The target is uroporphyrin-III C-methyltransferase, with this sequence: MIQVKRIYDSVTEDDGYRVLIDRLWPRGFSKEDAKVDLWMKEIAPSTELRKWFHHDPDKWMEFQQRYKDELVNKKELIDQLLKLEKEKKVITLLFSAKDREKNQAMVLIEVLRDKV

Its binding site is built largely from loops, with many positively charged side chains and several aromatic ones. The binder is an antibody Fv, which starts as: VH: QVQLVQSGAEVKKPGASVKVSCKASGYTFTDNDIHWVRQAPGQGLEWMGYIDPDDGYTNYHQNFKDRVTMTRDTSISTAYMELSRLRSDDTAVYYCARTERDDEEPYPLDPWGQGTTVTVSS VL: DIVMSQSPSSLSASVGDRVTITCKSSQSLSVDPDEDNYLAWYQQKPGKSPKLLIYWADKRASGVPDRFSGSGSGTDFTLTISSLQPEDFATYYCQQFFSGYTFGQGTKLEIK

Folding the sequences together gives this model.
């Protein structure tokens, strides 16, 4: 099972293996407090794409396509996440954005579910 | 102009609590985080935590987690820091400072309030 | 916590001198080489609150004179004052904001 969760939400046992998919570390968290099992910053949108999007809702449709295009070149990381799901049973993709619907985690989980 | 104006000096006895206010002006209060930093006499700067005024989310440094409470009142653009169970080594100047809130890009502390001196003595 | 170490702890200098203050972090302050470094420099005069000088290692804050410059990357950072002015005698702090928030212990710059 692959699920998404905002990193600022409470940690629970149902989270399973916790994977941070932001390029930058979440503000104010120590590594001890964040309870992140893996920081896979390389799967996050490129710095250029992230700064261009800046969570602008008017750019959401184009952001999705551009991030999917970037993910075409990240097959090894996608395979690693699929392998982790099989090994750990539950993985949670962690993101920092306040917009729970228009963020990179929602694009990535769509791509991962299409590979199953 | 962006300003942070803090409440006046406080003198407290050990075991008491202190609540310092920080009134923001010149920007939309809920768009930026408010941090609290203290400085003991002759010492450096020590980060205590922050509050996101939009939803009230707080993040405290481990050293203060069990004694500090940060709150805000958005109707008057004011943040508060309360420190309980005061000790003499809590004597310090307490600053509030703003940082631009960006979920994916961290920013420095700018501007700072003028500071509030808290003296804890018998 | 990321530990920030400043050097020197204090120094004396004359008006017109070039002054260099260093700051070292226990961990890298950037995600990767050639990306932004999340380090700031602050100036604090006696009895006053800190004032932002430099952010993201090398960006001058608004209104900061050109004689102040920041440089460095990864774990090693430098604040340079190219021609010291009378108003520059103060204590200087570096601060990381990559993971949590921590300050260096400060560098006191005194008149010679």
């Amino acid at each position: 099972m692959i699920q998404v969760k905002r990193i600022y939400d409470s940690v629970t046992e149902d989270d399973g293996y916790r994977v941070l998919i932001d390029r930058l570390w979440p503000r104010g968290f120590s590594k001890e407090d964040a309870k992140v099992d893996l920081w896979m910053k390389e799967i996050a949108p490129s710095t250029e794409l992230r700064k261009w999007f800046h969570h602008d809702p008017d750019k959401w449709m184009e952001f999705q396509q551009r991030y999917k295009d970037e993910l075409v070149n990240k097959k090894e990381l996608i395979d690693q996440l699929l392998k982790l799901e099989k090994e750990k049973k539950v993985i949670t993709l962690l993101f920092s954005a306040k917009d729970r619907e228009k963020n990179q985690a929602m694009v990535l989980i769509e791509v991962l579910r299409d590979k199953v | 102009q962006v300003q942070l104006v803090q409440s006046g000096a406080e003198v407290k006895k050990p075991g008491a609590s202190v609540k310092v206010s920080c009134k923001a002006s010149g920007y939309t209060f809920t768009d930026n985080d408010i941090h609290w930093v203290r400085q003991a006499p002759g010492q450096g700067l020590e980060w205590m935590g922050y509050i996101d005024p939009d939803d009230g989310y707080t993040n405290y440094h481990q050293n203060f987690k069990d004694r500090v409470t940060m709150t805000r009142d958005t109707s008057i653009s004011t943040a508060y820091m309360e420190l309980s169970r005061l000790r003499s080594d809590d004597t310090a100047v307490y600053y509030c400072a703003r940082t631009e809130r960006d979920d994916e890009e961290p920013y420095p502390l700018d501007p700072w309030g003028q500071g509030t001196t808290v003296t804890v003595s018998s | 916590d990321i530990v920030m170490s400043q050097s020197p702890s204090s120094l004396s200098a004359s008006v017109g001198d070039r002054v260099t203050i260093t700051c070292k972090s226990s961990q890298s302050l950037s995600v990767d080489p050639d990306e932004d470094n999340y380090l700031a420099w602050y100036q604090q005069k006696p009895g006053k609150s800190p004032k932002l000088l430099i952010y993201w290692a090398d960006k001058r804050a608004s209104g900061v004179p050109d004689r102040f410059s920041g440089s460095g990357s990864g774990t090693d950072f430098t604040l340079t004052i190219s021609s010291l002015q009378p108003e520059d005698f103060a204590t200087y702090y570096c601060q990381q904001f990559f993971s949590g928030y921590t300050f260096g212990q400060g560098t006191k710059l005194e008149i010679k």

Numbering runs sequentially along each chain. Binder residues are marked VH or VL, and unmarked residues are the target's. At the start, acidic VH residues pair with Arg6, Arg27, Arg50 and Lys98, while the first VL loop lies against Arg23, Leu24 and Lys41. Nothing here is measured in a lab: structures and outcomes alike are computed predictions. Each round alters the running best and is compared with it.

In round 1, would swapping VL serine 99 to methionine make the binder hold the target more firmly?

Result: Yes, far more firmly in the prediction, and this becomes the running best. In CDR-L3, serine only grazes Trp25 and Phe29. Methionine rests against Trp25 and Lys31, and neighbouring VL Gly100 gains a backbone hydrogen bond with Phe29. The longer, nonpolar side chain probably fills space that serine leaves empty.

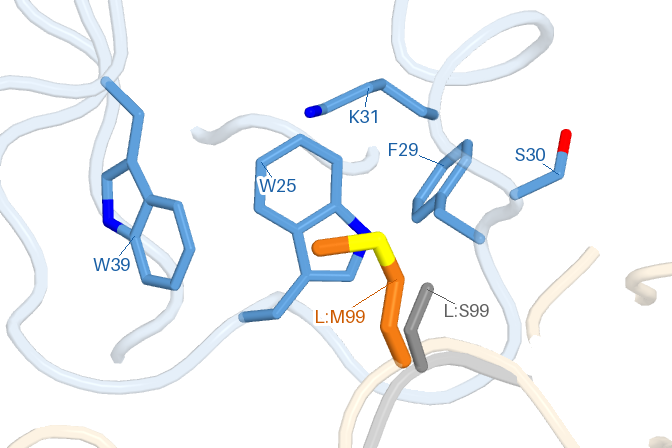
VL serine 99 to methionine near Trp25, Phe29 and Lys31, with the old side chain gray, the new one orange and target residues blue. Each close-up shows one of several predicted models, with close polar atoms joined by dashes; the text counts only contacts that most of the models share.

What's the verdict on round 2, VH glutamate 104 to tyrosine with VL phenylalanine 98 to isoleucine?

Result: Unfavourable, with much weaker predicted binding. In CDR-H3, tyrosine gives up glutamate's salt bridge to Arg50, though it hydrogen-bonds to Gln104. In CDR-L3, isoleucine loses the ring's contact with Trp39, and the VL Gly100 bond to Phe29 also goes. Either swap could be responsible.

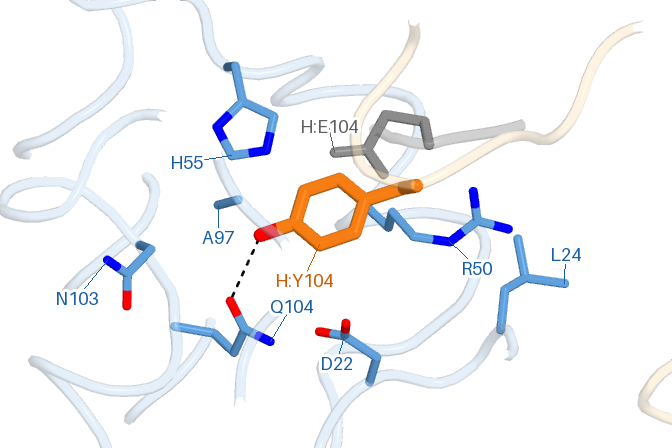
VH glutamate 104 to tyrosine, beside Arg50, His55 and Gln104.

Does round 3, VH asparagine 59 to aspartate with VH glutamate 104 to aspartate, make the association less stable?

Result: Yes, the modelled association is less stable. VH Asp59, in CDR-H2, loses a hydrogen bond to the Gly28 backbone and sits near the target's Asp33, which may repel it. VH Asp104 trades the Arg50 salt bridge for a hydrogen bond to His54. The two effects cannot be separated here.

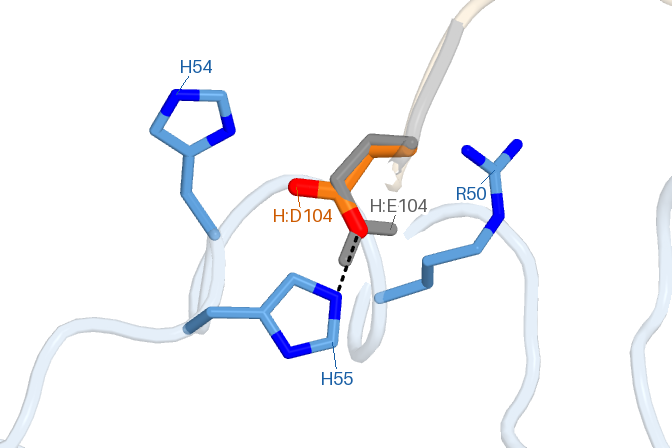
VH glutamate 104 to aspartate, beside Arg50, His54 and His55.

Does round 4, VH arginine 101 to alanine with VH proline 106 to lysine, weaken or strengthen the binder's grip?

Result: It strengthens the predicted grip, and both CDR-H3 swaps join the running best. Alanine removes a positive charge from beside Arg27 and Lys98. Where proline only brushes Leu24, lysine lies against Trp25 and hydrogen-bonds to its backbone. VL Met99 now reaches Trp39 and VL Tyr101 bonds to Gly28, although VH Glu105 loses its Arg50 salt bridge. Reduced repulsion and the new bonds may both contribute.

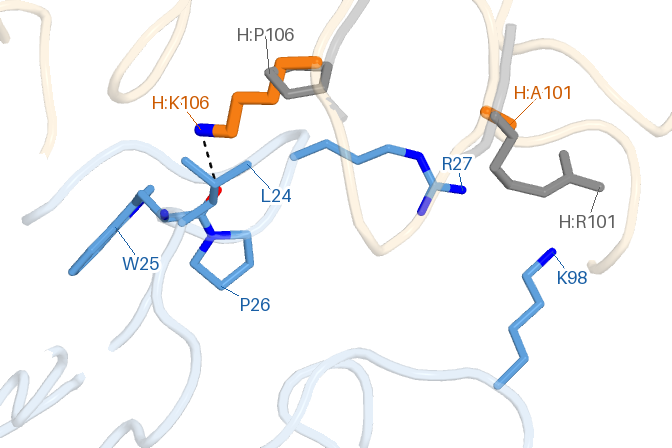
VH arginine 101 to alanine and VH proline 106 to lysine, near Trp25, Arg27 and Lys98.

In round 5, would VH asparagine 32 to aspartate with VH lysine 106 to asparagine give a firmer hold?

Result: No, the predicted hold is less firm. VH position 32, in CDR-H1, has no lasting target contact with either residue. VH Asn106 touches Arg27 but gives up both the Trp25 contact and the bond to its backbone, which seems the likelier cause.

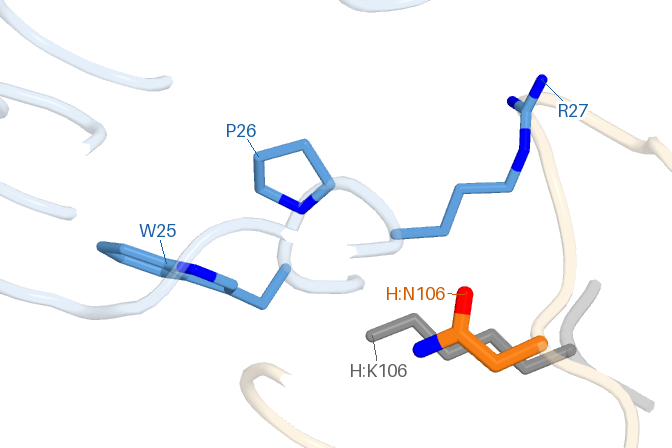
VH lysine 106 to asparagine, beside Trp25, Pro26 and Arg27.

What's the verdict on round 6, VH tyrosine 57 to leucine with VH glutamate 104 to aspartate?

Result: Neutral, with predicted binding about unchanged, so the running best stays. In CDR-H2, leucine meets Tyr8 as tyrosine does. Aspartate keeps the hydrogen bonds to Arg50 and His55 and adds one to His54, while lying less closely against His55. Both swaps largely preserve the existing contacts.

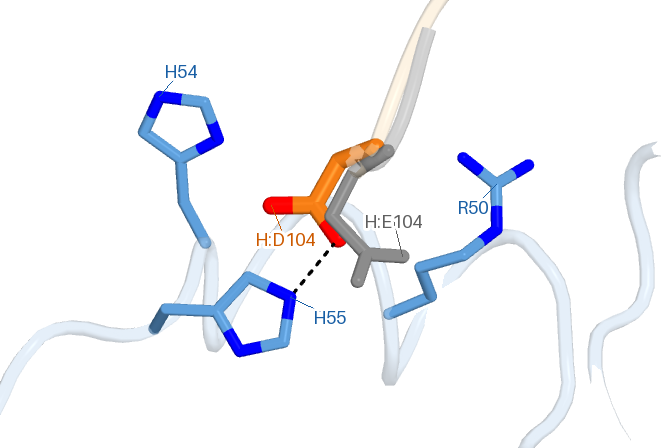
VH glutamate 104 to aspartate, with Arg50, His54 and His55.

Does round 7, VH aspartate 52 to serine with VH tyrosine 57 to arginine, destabilise the association?

Result: No, computed stability is about the same, and neither swap is kept. Serine gives up CDR-H2 salt bridges to Arg27 and Lys98. Arginine still touches Tyr8 but brings positive charge near Arg6 and Arg27. Both changes look costly, so the contacts don't explain this result.

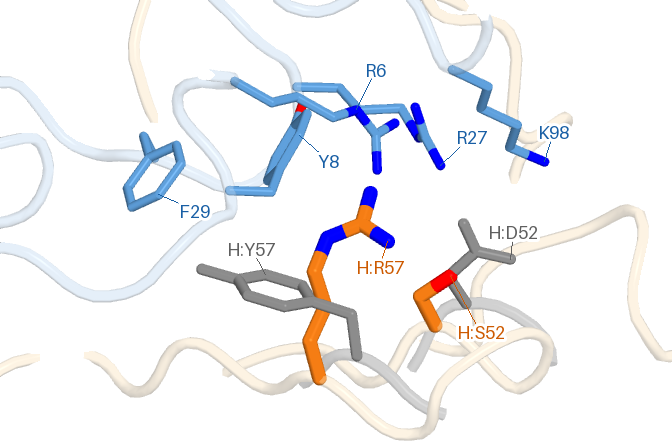
VH tyrosine 57 to arginine and VH aspartate 52 to serine, near Arg6, Tyr8, Arg27 and Lys98.

Does round 8, VH tyrosine 57 to valine with VH lysine 106 to tyrosine, loosen or tighten the grip?

Result: It loosens the modelled grip. Valine keeps the Tyr8 contact, and VH Tyr106 keeps the Trp25 interactions while also reaching Leu24 and Arg27. Contacts shift both ways elsewhere, with VH Asp103 losing its bond to the Lys98 backbone. The bulky ring may disturb CDR-H3, or valine may cover Tyr8 less well.

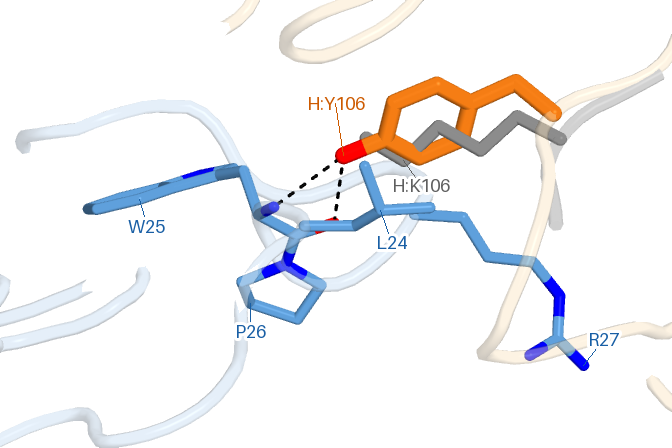
VH lysine 106 to tyrosine, beside Leu24, Trp25 and Arg27.

In round 9, would VH alanine 101 to arginine with VL methionine 99 to serine make the binder hold on more firmly?

Result: No, far less firmly in the prediction. Both swaps restore starting residues. Arginine again crowds the positive Arg27 and Lys98, while serine loses methionine's close fit with Trp25, Lys31 and Trp39. The VL Gly100 bond to Phe29 disappears too, mirroring round 1.

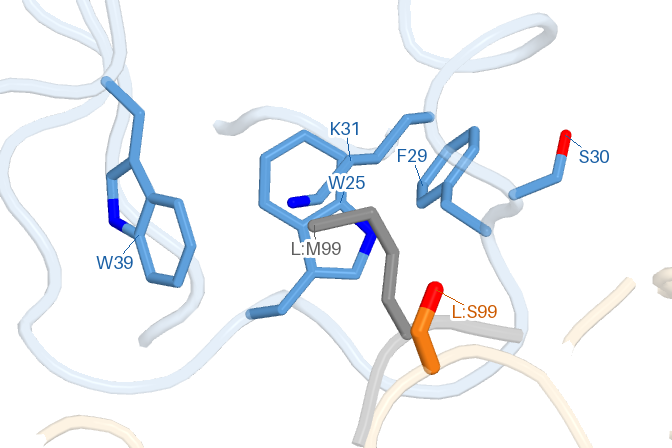
VL methionine 99 to serine, near Trp25, Phe29, Lys31 and Trp39.

What's the verdict on round 10, VH aspartate 103 to asparagine with VL tyrosine 101 to glycine?

Result: Unfavourable, with much weaker binding expected. In CDR-H3, asparagine reduces the Arg27 salt bridge to a hydrogen bond and bonds to the backbone of Ser96 instead of Lys98. In CDR-L3, glycine has no side chain to replace tyrosine's contact and hydrogen bond with Gly28. Either loss, or both, could matter.

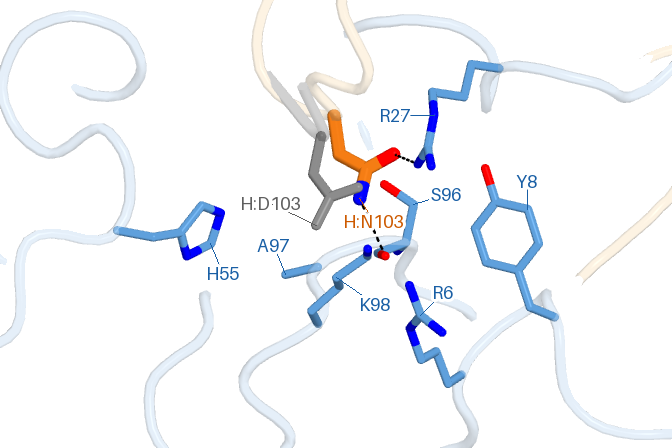
VH aspartate 103 to asparagine, near Arg27, Ser96, Ala97 and Lys98.

Does round 11, VL methionine 99 to arginine, make the association less stable?

Result: Yes, it is predicted to be far less stable. Arginine still meets Trp25 but loses Lys31 and Trp39, and VL Tyr101 loses its bond to Gly28. Length alone seems insufficient: this spot, among two tryptophans and a lysine, probably suits a nonpolar side chain better than a positive one.

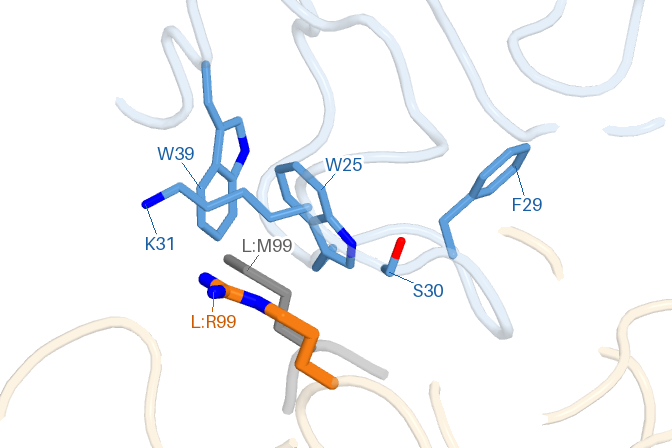
VL methionine 99 to arginine, near Trp25, Lys31 and Trp39.

Does round 12, VH tyrosine 57 to arginine on its own, weaken or strengthen the grip?

Result: Neither, as the computed grip is essentially unchanged, and the swap is dropped. Arginine preserves the Tyr8 contact, which may matter more than its nearness to Arg6 and Arg27. Set beside round 7, this suggests that losing VH Asp52 also costs little in that setting.

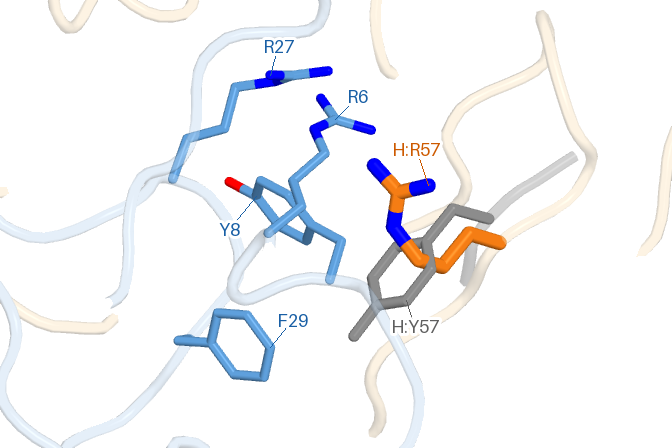
VH tyrosine 57 to arginine, beside Arg6, Tyr8 and Arg27.

In round 13, would VH tyrosine 57 to asparagine with VL phenylalanine 98 to leucine give a firmer hold?

Result: No, the modelled hold is far less firm. Asparagine loses touch with Tyr8, and leucine leaves Trp39, only skimming Leu24 and Trp25. As in round 2, a large drop accompanies the removal of VL Phe98, though again another swap comes with it.

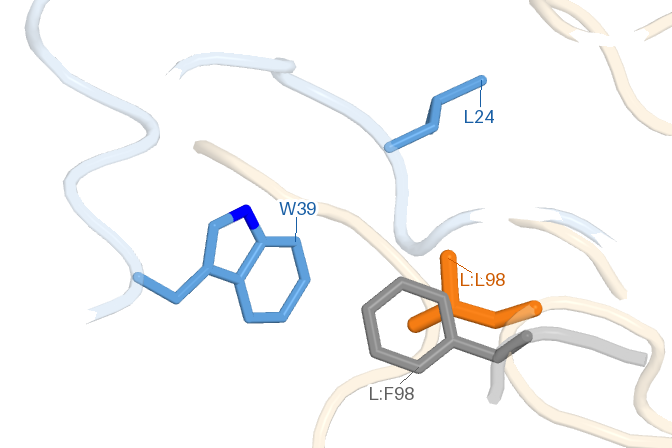
VL phenylalanine 98 to leucine, beside Leu24 and Trp39.

What's the verdict on round 14, VH lysine 106 to histidine with VL aspartate 32 to serine?

Result: Unfavourable, with weaker predicted binding. Histidine keeps the bond to the Trp25 backbone but leans on Arg27 instead of Trp25. In CDR-L1, serine forfeits a salt bridge to Arg23, and elsewhere VL Met99 slips off Trp39. The cost may be shared.

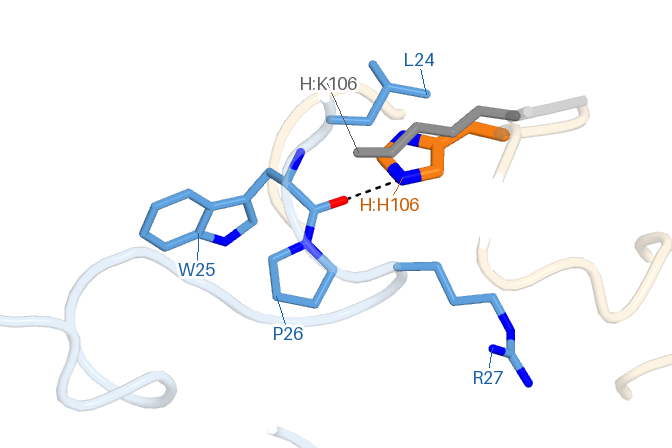
VH lysine 106 to histidine, beside Trp25, Pro26 and Arg27.

Does round 15, VH aspartate 54 to tyrosine with VH glutamate 104 to tyrosine, destabilise the association?

Result: No, predicted stability is about the same, and the running best stays. VH Tyr54, in CDR-H2, loses the Lys98 salt bridge. VH Tyr104 loses the hydrogen bond to His55 but spreads onto Phe53 and Ala97, and VH Glu105 pairs with Arg50 again. Gains and losses may cancel. This tolerance of VH Tyr104 points to the loss of VL Phe98 as the likelier problem in round 2.

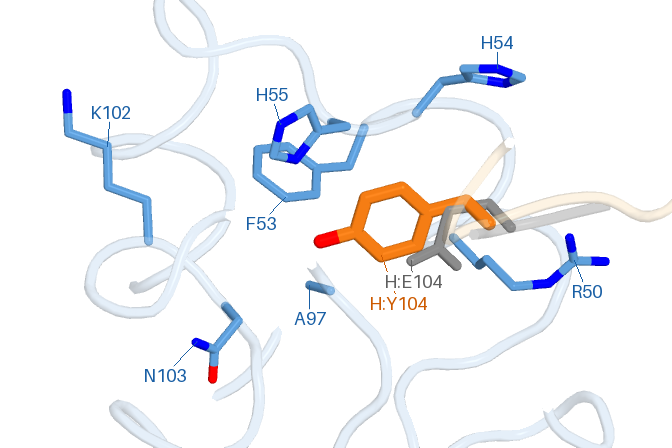
VH glutamate 104 to tyrosine, near Arg50, Phe53, His54, His55 and Ala97.

Does round 16, VH tyrosine 57 to phenylalanine with VH glutamate 104 to aspartate, weaken or strengthen the grip?

Result: It strengthens the predicted grip, and both swaps are kept. Phenylalanine, lacking tyrosine's hydroxyl, touches Phe29 as well as Tyr8. Aspartate hydrogen-bonds to both His54 and His55, where glutamate bonds to His55 but not His54. The neutral round 6 design differs only in having VH Leu57, so the nonpolar ring appears to help. Whether aspartate adds anything is unresolved.

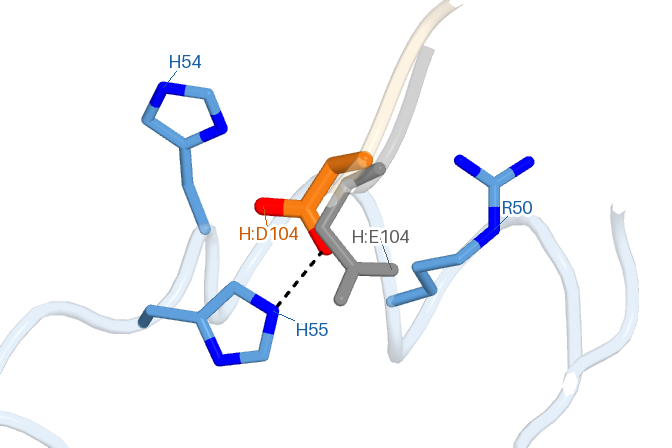
VH glutamate 104 to aspartate, near Arg50, His54 and His55.

The round 16 design is the best overall, predicted to bind far better than the start, with a confidently modelled interface. It carries VL Met99 and VH Phe57, Ala101, Asp104 and Lys106, and reads: VH: QVQLVQSGAEVKKPGASVKVSCKASGYTFTDNDIHWVRQAPGQGLEWMGYIDPDDGFTNYHQNFKDRVTMTRDTSISTAYMELSRLRSDDTAVYYCARTEADDDEKYPLDPWGQGTTVTVSS VL: DIVMSQSPSSLSASVGDRVTITCKSSQSLSVDPDEDNYLAWYQQKPGKSPKLLIYWADKRASGVPDRFSGSGSGTDFTLTISSLQPEDFATYYCQQFFMGYTFGQGTKLEIK

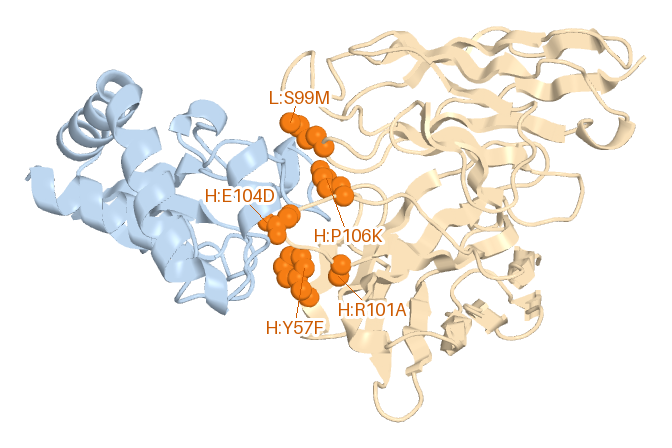
The final complex, with the target pale blue, the binder pale orange and side chains that differ from the start as orange spheres.

What, then, does this target want from a binder?

Above all, the predictions favour close CDR-L3 contact with the stretch from Trp25 to Lys31 and with Trp39. The clearest evidence is at VL position 99, where long, nonpolar methionine far outperforms serine and arginine. Paired swaps also suggest keeping an aromatic ring at VL position 98 against Trp39, and VL Tyr101 against Gly28.

On the heavy chain, also judging from paired swaps, the predictions favour small, uncharged VH Ala101 and acidic VH Asp103 near Arg27 and Lys98, VH Lys106 at the Trp25 backbone, and VH Phe57 against Tyr8 and Phe29. VH position 104 appears more tolerant. Acidic residues suit this positive surface, yet the salt bridges from VH Asp52 and VH Asp54 can each be lost with little predicted change in the pairs tried.

The predictions argue against a small polar or positive residue at VL position 99 and, less directly, against arginine at VH position 101, an acid at VH position 59 near the target's Asp33, and aliphatic replacements for VL Phe98.